Designing a minibinder against the RNA-binding domain of Rho

The binder covers a patch of aromatic side chains on the strands of the RNA-binding domain of Salmonella typhi transcription termination factor Rho. A short helix and loops rich in charged residues border this patch.

The target sequence is: DIFGDGVLEILQDGFGFLRSADSSYLAGPDDIYVSPSQIRRFNLRTGDTISGKIRPPKEGERYFALLKVNEVNYDK

The starting design, a helical minibinder of 84 residues, is: SKRIIEKYKQILELALKDKNYTPEQKKIARKLLKKLDNGELDDDIEFQIIQLFFTVAEGLPEPTEFVKKQKKLLREVVKEMAQQ

Predicted starting complex, target first:
């Protein structure tokens, strides 16, 4: 299993990215995609710290994707 | 929800009409459409749909009419989710 973490930024379109401290929280290729369904299900907000299981990009994709939320703001 | 699936199908149908998608990207769009036709929608399918159109949109100097429609449809999906 592959795991990742970052600080969520929800975009105007309704999906988001986990941004990392290593990139000073700027947009970049290491960002982790977060789906609208996950944002709704876990009531996620911009600024939340999220960690969980991720997967690498599939064919035609640019970013890793968040598969499972393990912690939100260090709560399990 | 059936309404959410229909909106994601419309996003993919717009991709098939848009010249900015490569033949390989359109092949992916068709595979995802088939899954949605079978009622299959999960977080991973949603990721694939959104990443497909977003990566094309990011590569454009300005949004095309197809991209604008896709973004509107995604906002409608988000609104529909808030009503559930």
């Amino acid at each position: 299993d592959i795991f990742g973490d970052g600080v969520l930024e929800i975009l105007q379109d309704g999906f988001g990215f986990l941004r990392s401290a290593d990139s000073s929280y700027l947009a970049g290729p290491d960002d982790i995609y977060v789906s609208p369904s996950q944002i709704r299900r876990f009531n996620l907000r911009t600024g939340d710290t999220i960690s969980g299981k991720i997967r690498p990009p599939k064919e035609g994709e640019r970013y890793f994707a968040l598969l499972k939320v393990n912690e939100v703001n260090y709560d399990k | 929800s059936k309404r959410i699936i229909e909106k994601y199908k419309q996003i993919l149908e717009l991709a098939l009409k848009d010249k900015n998608y490569t033949p390989e990207q359109k092949k992916i769009a068709r595979k995802l459409l088939k899954k949605l036709d079978n009622g299959e929608l999960d977080d991973d399918i949603e990721f694939q749909i959104i990443q497909l159109f977003f990566t094309v949109a990011e590569g454009l100097p300005e949004p095309t009419e197809f991209v604008k429609k896709q973004k509107k449809l995604l906002r409608e999906v988000v609104k529909e989710m808030a009503q559930q």

All structures here are computer models, and all effects on binding are predicted from them, not measured. Each candidate is made from the best design so far, called the parent, and compared with it. Substitutions are always in the binder, and target residues are identified as Rho's.

Would a candidate with Glu24 to Lys, Asp44 to Glu, Phe54 to Tyr and Val78 to Ser bind more weakly than the parent, or more strongly? Probably neither: the two are predicted to be roughly equal, so the parent stays. Lys24 forms a salt bridge with Rho's Glu59. On helix 3, Tyr54 keeps phenylalanine's contacts with Rho's Phe15 and Phe17 and adds Leu11, Tyr33 and Tyr63. Glu44 still pairs with Rho's Arg55 and Lys58 but approaches its negative Glu61, while Ser78 gives up most of valine's contact with Rho's Gly14 and Pro36. Gains and losses may cancel.

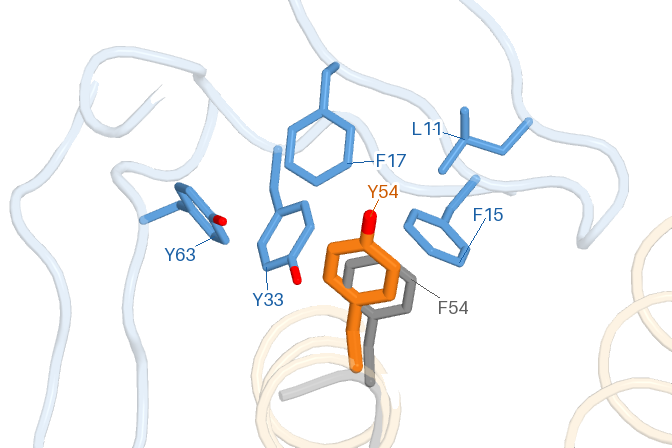
Phe54 to Tyr, with the old side chain gray, the new one orange, and Rho's Leu11, Phe15, Phe17, Tyr33 and Tyr63 blue. These views use one predicted model apiece and draw its polar contacts as dashes; the text follows the consensus of the predictions, so the two can differ.

Suppose the substitutions are Tyr8 to Trp, Ile28 to Asn, Val78 to Ser and Met81 to Leu. Is that an upgrade? No, it is a large predicted downgrade. Trp8 reaches Rho's Phe15 and Ser78 hydrogen-bonds to the backbone of its Asp13, but the binder shifts position. Asn28 loses isoleucine's contact with Rho's Glu59, and Leu81 keeps Rho's Pro36 while dropping Ser37 and Arg40. The shift may be what hurts, though no single substitution can be blamed.

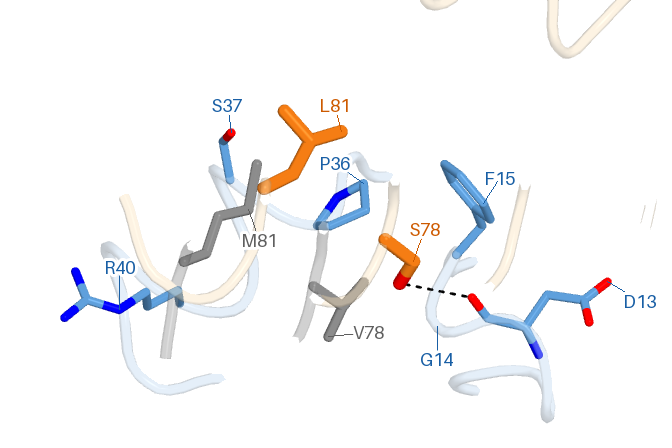
Val78 to Ser and Met81 to Leu, near Rho's Asp13, Gly14, Pro36 and Arg40.

Where does a candidate with Gln51 to Leu, Leu74 to Ala and Met81 to Tyr land relative to the parent? Far below it, by prediction. Gln51, on helix 3, hydrogen-bonds to the backbone of Rho's loop residues Arg62 and Tyr63. Leucine still lies against Rho's Tyr33 and Glu61, but its side chain cannot make those bonds, a plausible cost. Ala74 also loses touch with Rho's Asp13, whereas Tyr81 preserves methionine's contacts.

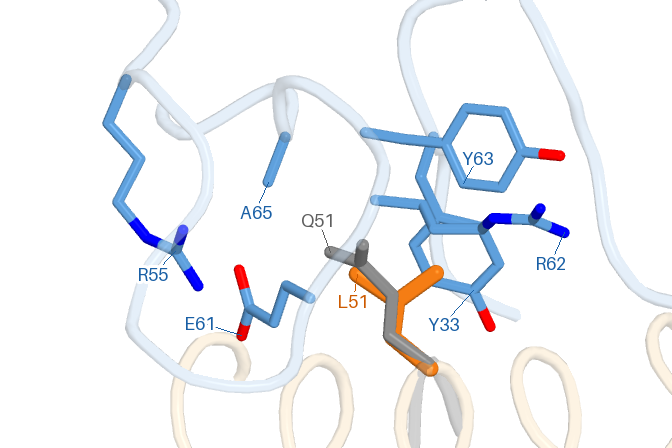
Gln51 to Leu, beside Rho's Tyr33, Glu61, Arg62 and Tyr63.

Would you agree that Asp43 to Glu, Ile50 to Gln and Gln51 to His make a better binder? The prediction disagrees: this candidate binds far worse. Glu43 keeps the salt bridge to Rho's Arg41, but Gln50 loses isoleucine's hydrophobic contact with Rho's Phe15 and Tyr33. His51 bonds to Rho's Glu61 in place of the backbone of Arg62 and Tyr63. Either loss could weaken the center of the interface.

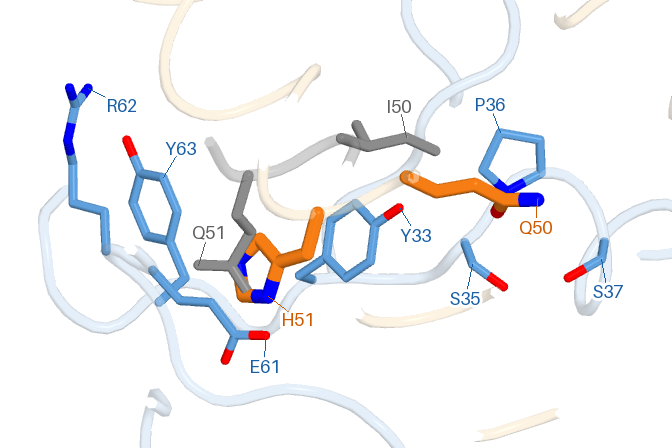
Gln51 to His and Ile50 to Gln, with Rho's Tyr33, Pro36, Glu61 and Tyr63.

Does a candidate with Gln48 to Tyr, Gln51 to Arg, Ala57 to Glu and Lys69 to Arg gain or lose affinity? It is predicted to lose a great deal. It cannot be placed reliably on Rho, so there are no new contacts to interpret. In the parent, Gln48 rests on Rho's Lys58 and Gln51 holds the same loop, while Ala57 and Lys69 make no lasting contact, so the first pair is more suspect.

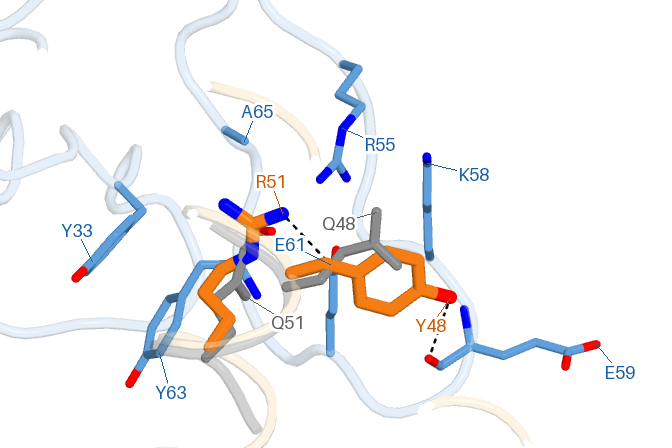
Gln51 to Arg and Gln48 to Tyr, with Rho's Tyr33, Lys58, Glu61 and Tyr63.

Do Gln51 to Asn, Thr55 to Glu and Lys71 to Glu raise binding? They do not; they lower predicted binding sharply. Again the modelled placement is uncertain. Asparagine may be too short to reproduce glutamine's bonds, and Glu71 would put a negative charge where lysine meets Rho's Asp13.

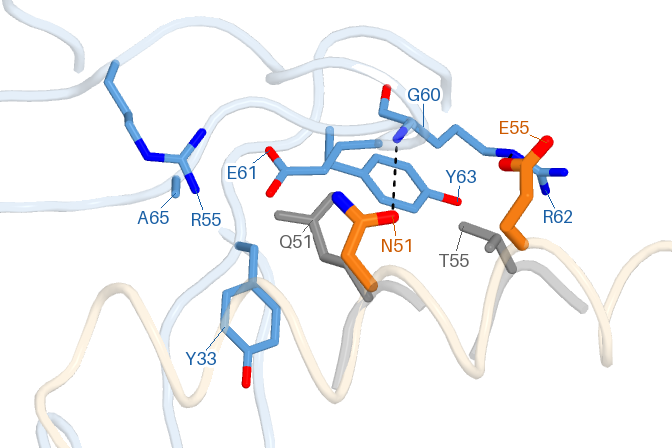
Gln51 to Asn and Thr55 to Glu, with Rho's Gly60, Glu61, Arg62 and Tyr63.

Would Asp44 to Glu, Phe54 to Tyr, Lys71 to Arg and Met81 to Ile make binding weaker or stronger? Stronger, the prediction says, and this candidate becomes the parent. On helix 4, Arg71 adds a salt bridge to lysine's simple contact with Rho's Asp13, and the binder's unchanged Arg75 now pairs with that aspartate too. Ile81 sits against Rho's Pro36 and Arg40, giving up Ser37. Glu44 and Tyr54 behave much as in the first candidate, which shows no net gain, so the helix 4 substitutions are the likelier source, although neither is tested alone.

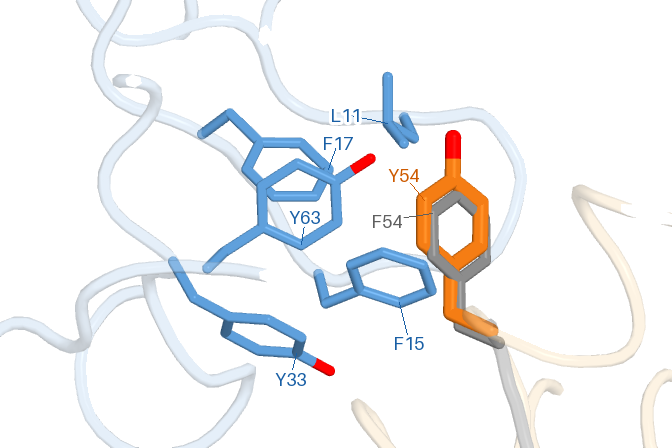
Phe54 to Tyr, among Rho's Leu11, Phe15, Phe17, Tyr33 and Tyr63.

Suppose this parent takes Arg3 to Lys and Val78 to Ser. Is that an upgrade? No, it is predicted to be more of a wash, and neither is kept. Position 3 has no stable contact with Rho either way. Ser78 trades valine's packing against Rho's Gly14 and Pro36 for a hydrogen bond to the backbone of its Asp13, apparently an even exchange.

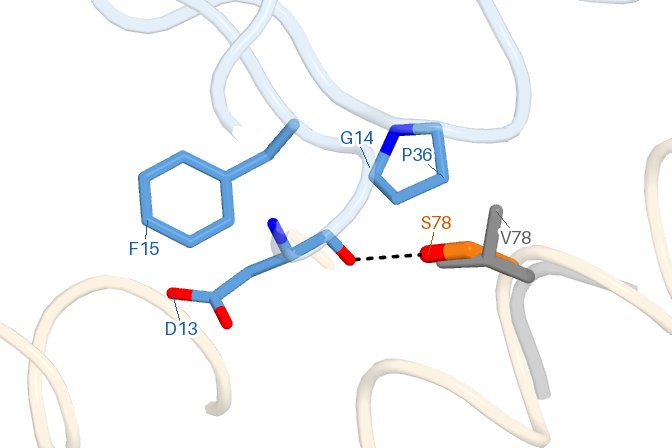
Val78 to Ser, beside Rho's Asp13, Gly14, Phe15 and Pro36.

Where do Gln48 to Lys, Gln51 to Arg, Arg71 to Lys and Ile81 to Met leave the design? Far below the parent in predicted binding, with no dependable bound arrangement. Lys71 and Met81 merely restore starting residues, which points toward the other two. These bring positive charge near Rho's Arg55 and Lys58 and remove the glutamine that bonds to its loop.

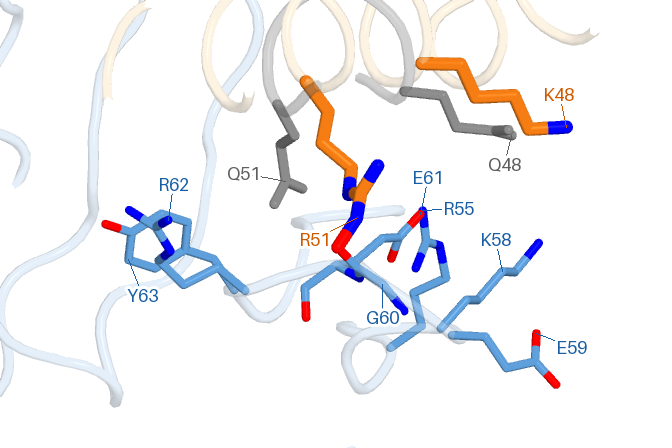
Gln51 to Arg and Gln48 to Lys, with Rho's Arg55, Lys58, Glu61 and Tyr63.

Is it fair to claim that Arg75 to His and Val78 to Arg improve the binder? No, it is expected to bind far worse. His75 loses the salt bridge to Rho's Asp13 and only grazes its Gln12. Arg78 touches Rho's Gly14 but no longer Pro36, and the binder's Leu74 comes away from Rho's Phe15. Lost charge pairing and excess bulk may both contribute.

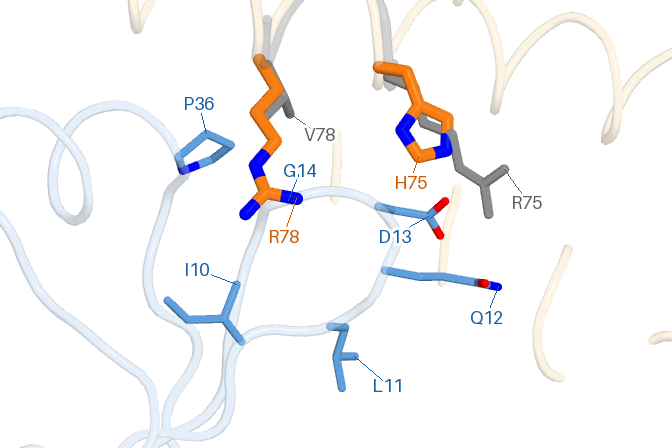
Val78 to Arg and Arg75 to His, near Rho's Gln12, Asp13, Gly14 and Pro36.

Is affinity gained or lost with Glu44 to Asp, Phe47 to Val and Tyr54 to Met? Predicted affinity is gained, and all three carry forward. The shorter Asp44 keeps the salt bridges to Rho's Arg55 and Lys58, touches its Leu67 and avoids its Glu61, which may ease repulsion. Val47 keeps Rho's Tyr33 and Ser35 but gives up Gln38, Ala65 and Leu66. Of tyrosine's partners, Met54 retains only Rho's Phe15. A design can therefore improve even as some side chains touch less of the target.

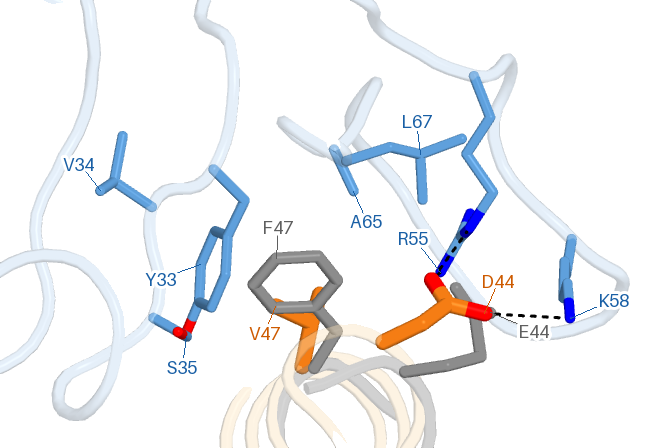
Phe47 to Val and Glu44 to Asp, with Rho's Tyr33, Ser35, Arg55, Lys58 and Leu67.

Do Glu24 to Lys and Val47 to Ala raise binding? They are predicted to, and this candidate becomes the parent. Lys24 just brushes Rho's Glu59, where glutamate has no lasting contact, though its charge may suit that neighbor better. Ala47 keeps Rho's Tyr33 and loses Ser35. Meanwhile the binder's Gln51 settles against Rho's Tyr63, and Met54 reaches Rho's Phe17 and Tyr33. A smaller residue at 47 may let helix 3 seat more closely.

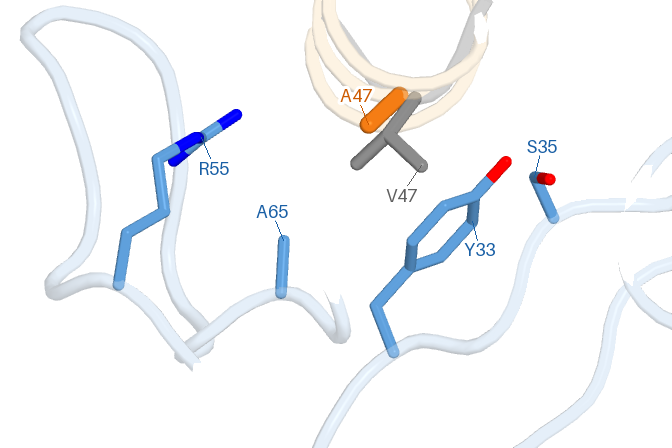
Val47 to Ala, beside Rho's Tyr33, Ser35, Arg55 and Ala65.

Would Leu33 to Ile, Gln48 to Gly and Met54 to Tyr weaken binding or strengthen it? Probably neither; computed binding is about equal, and the parent stays. Binder position 33 makes no lasting contact. Gly48 exchanges contact with Rho's Lys58 for a backbone hydrogen bond to its Glu61. Tyr54 covers much the same aromatic patch as methionine, gaining Rho's Leu11 and losing its Tyr33, which suggests either side chain can serve.

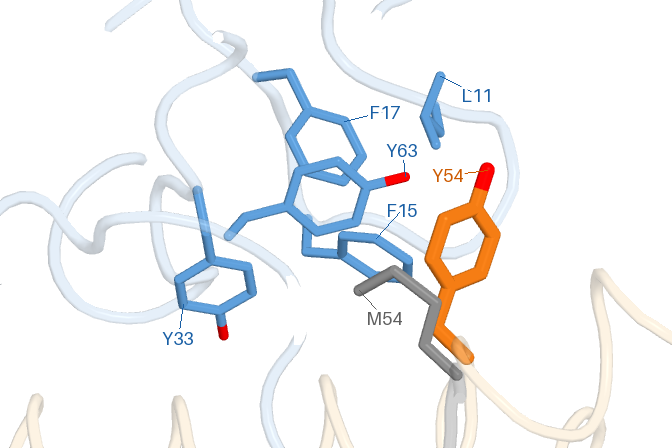
Met54 to Tyr, among Rho's Leu11, Phe15, Phe17, Tyr33 and Tyr63.

Suppose a candidate carries Gln48 to Glu, Gln51 to Asn, Thr55 to Gln and Ala82 to Arg. Is that an upgrade? No, the prediction is a steep downgrade. Asn51 keeps the bond to Rho's Arg62 backbone but loses its Tyr33 and Tyr63, and Gln55 lacks threonine's bond to Rho's Gly60 backbone. Glu48 pairs with Rho's Lys58 but nears its Glu61, while position 82 keeps its backbone bond to Rho's Arg40. A looser hold on the loop is the likely cost.

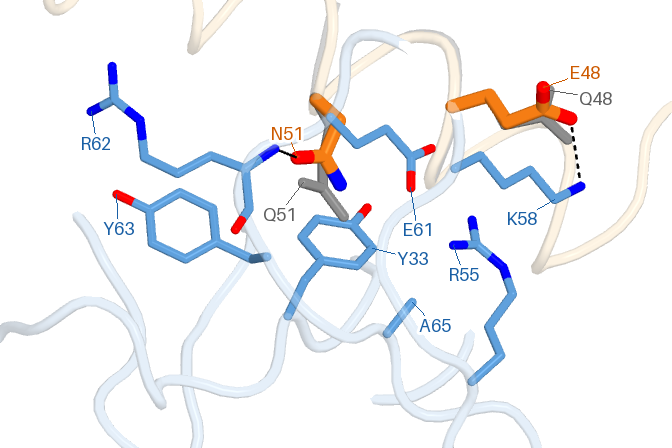
Gln51 to Asn and Gln48 to Glu, with Rho's Tyr33, Lys58, Glu61, Arg62 and Tyr63.

The best design overall differs from the start by Glu24 to Lys, Phe47 to Ala, Phe54 to Met, Lys71 to Arg and Met81 to Ile. It is predicted to bind far better than the start, with a confidently modelled interface.

Its sequence is: SKRIIEKYKQILELALKDKNYTPKQKKIARKLLKKLDNGELDDDIEAQIIQLFMTVAEGLPEPTEFVKKQRKLLREVVKEIAQQ

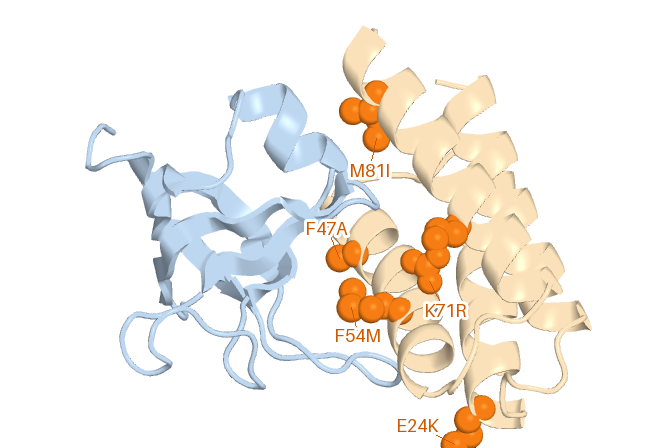
The final complex, with Rho pale blue, the binder pale orange and the side chains that differ from the start as orange spheres.

The predictions favor an interface carried by binder helices 3 and 4. At its center, they favor Gln51 bonding to the backbone of Rho's Arg62 and Tyr63, hydrophobic Ile50 and either methionine or tyrosine at 54 on the aromatic patch, and a small residue at 47. Around these, Asp43, Asp44 and Glu58 meet Rho's positive side chains, Glu46 bonds to Rho's Ser35 and Ser37, and Thr55 bonds to its Gly60. On helix 4, they favor arginines at 71 and 75 facing Rho's Asp13, compact valine or serine at 78, and hydrophobic Leu74 and Ile81.

Above all, the predictions disfavor replacing Gln51: every candidate with leucine, histidine, arginine or asparagine there fares far worse, although each carries other substitutions too. More tentatively, they argue against a polar residue at 50, a bulky one at 78 and the loss of positive charge beside Rho's Asp13.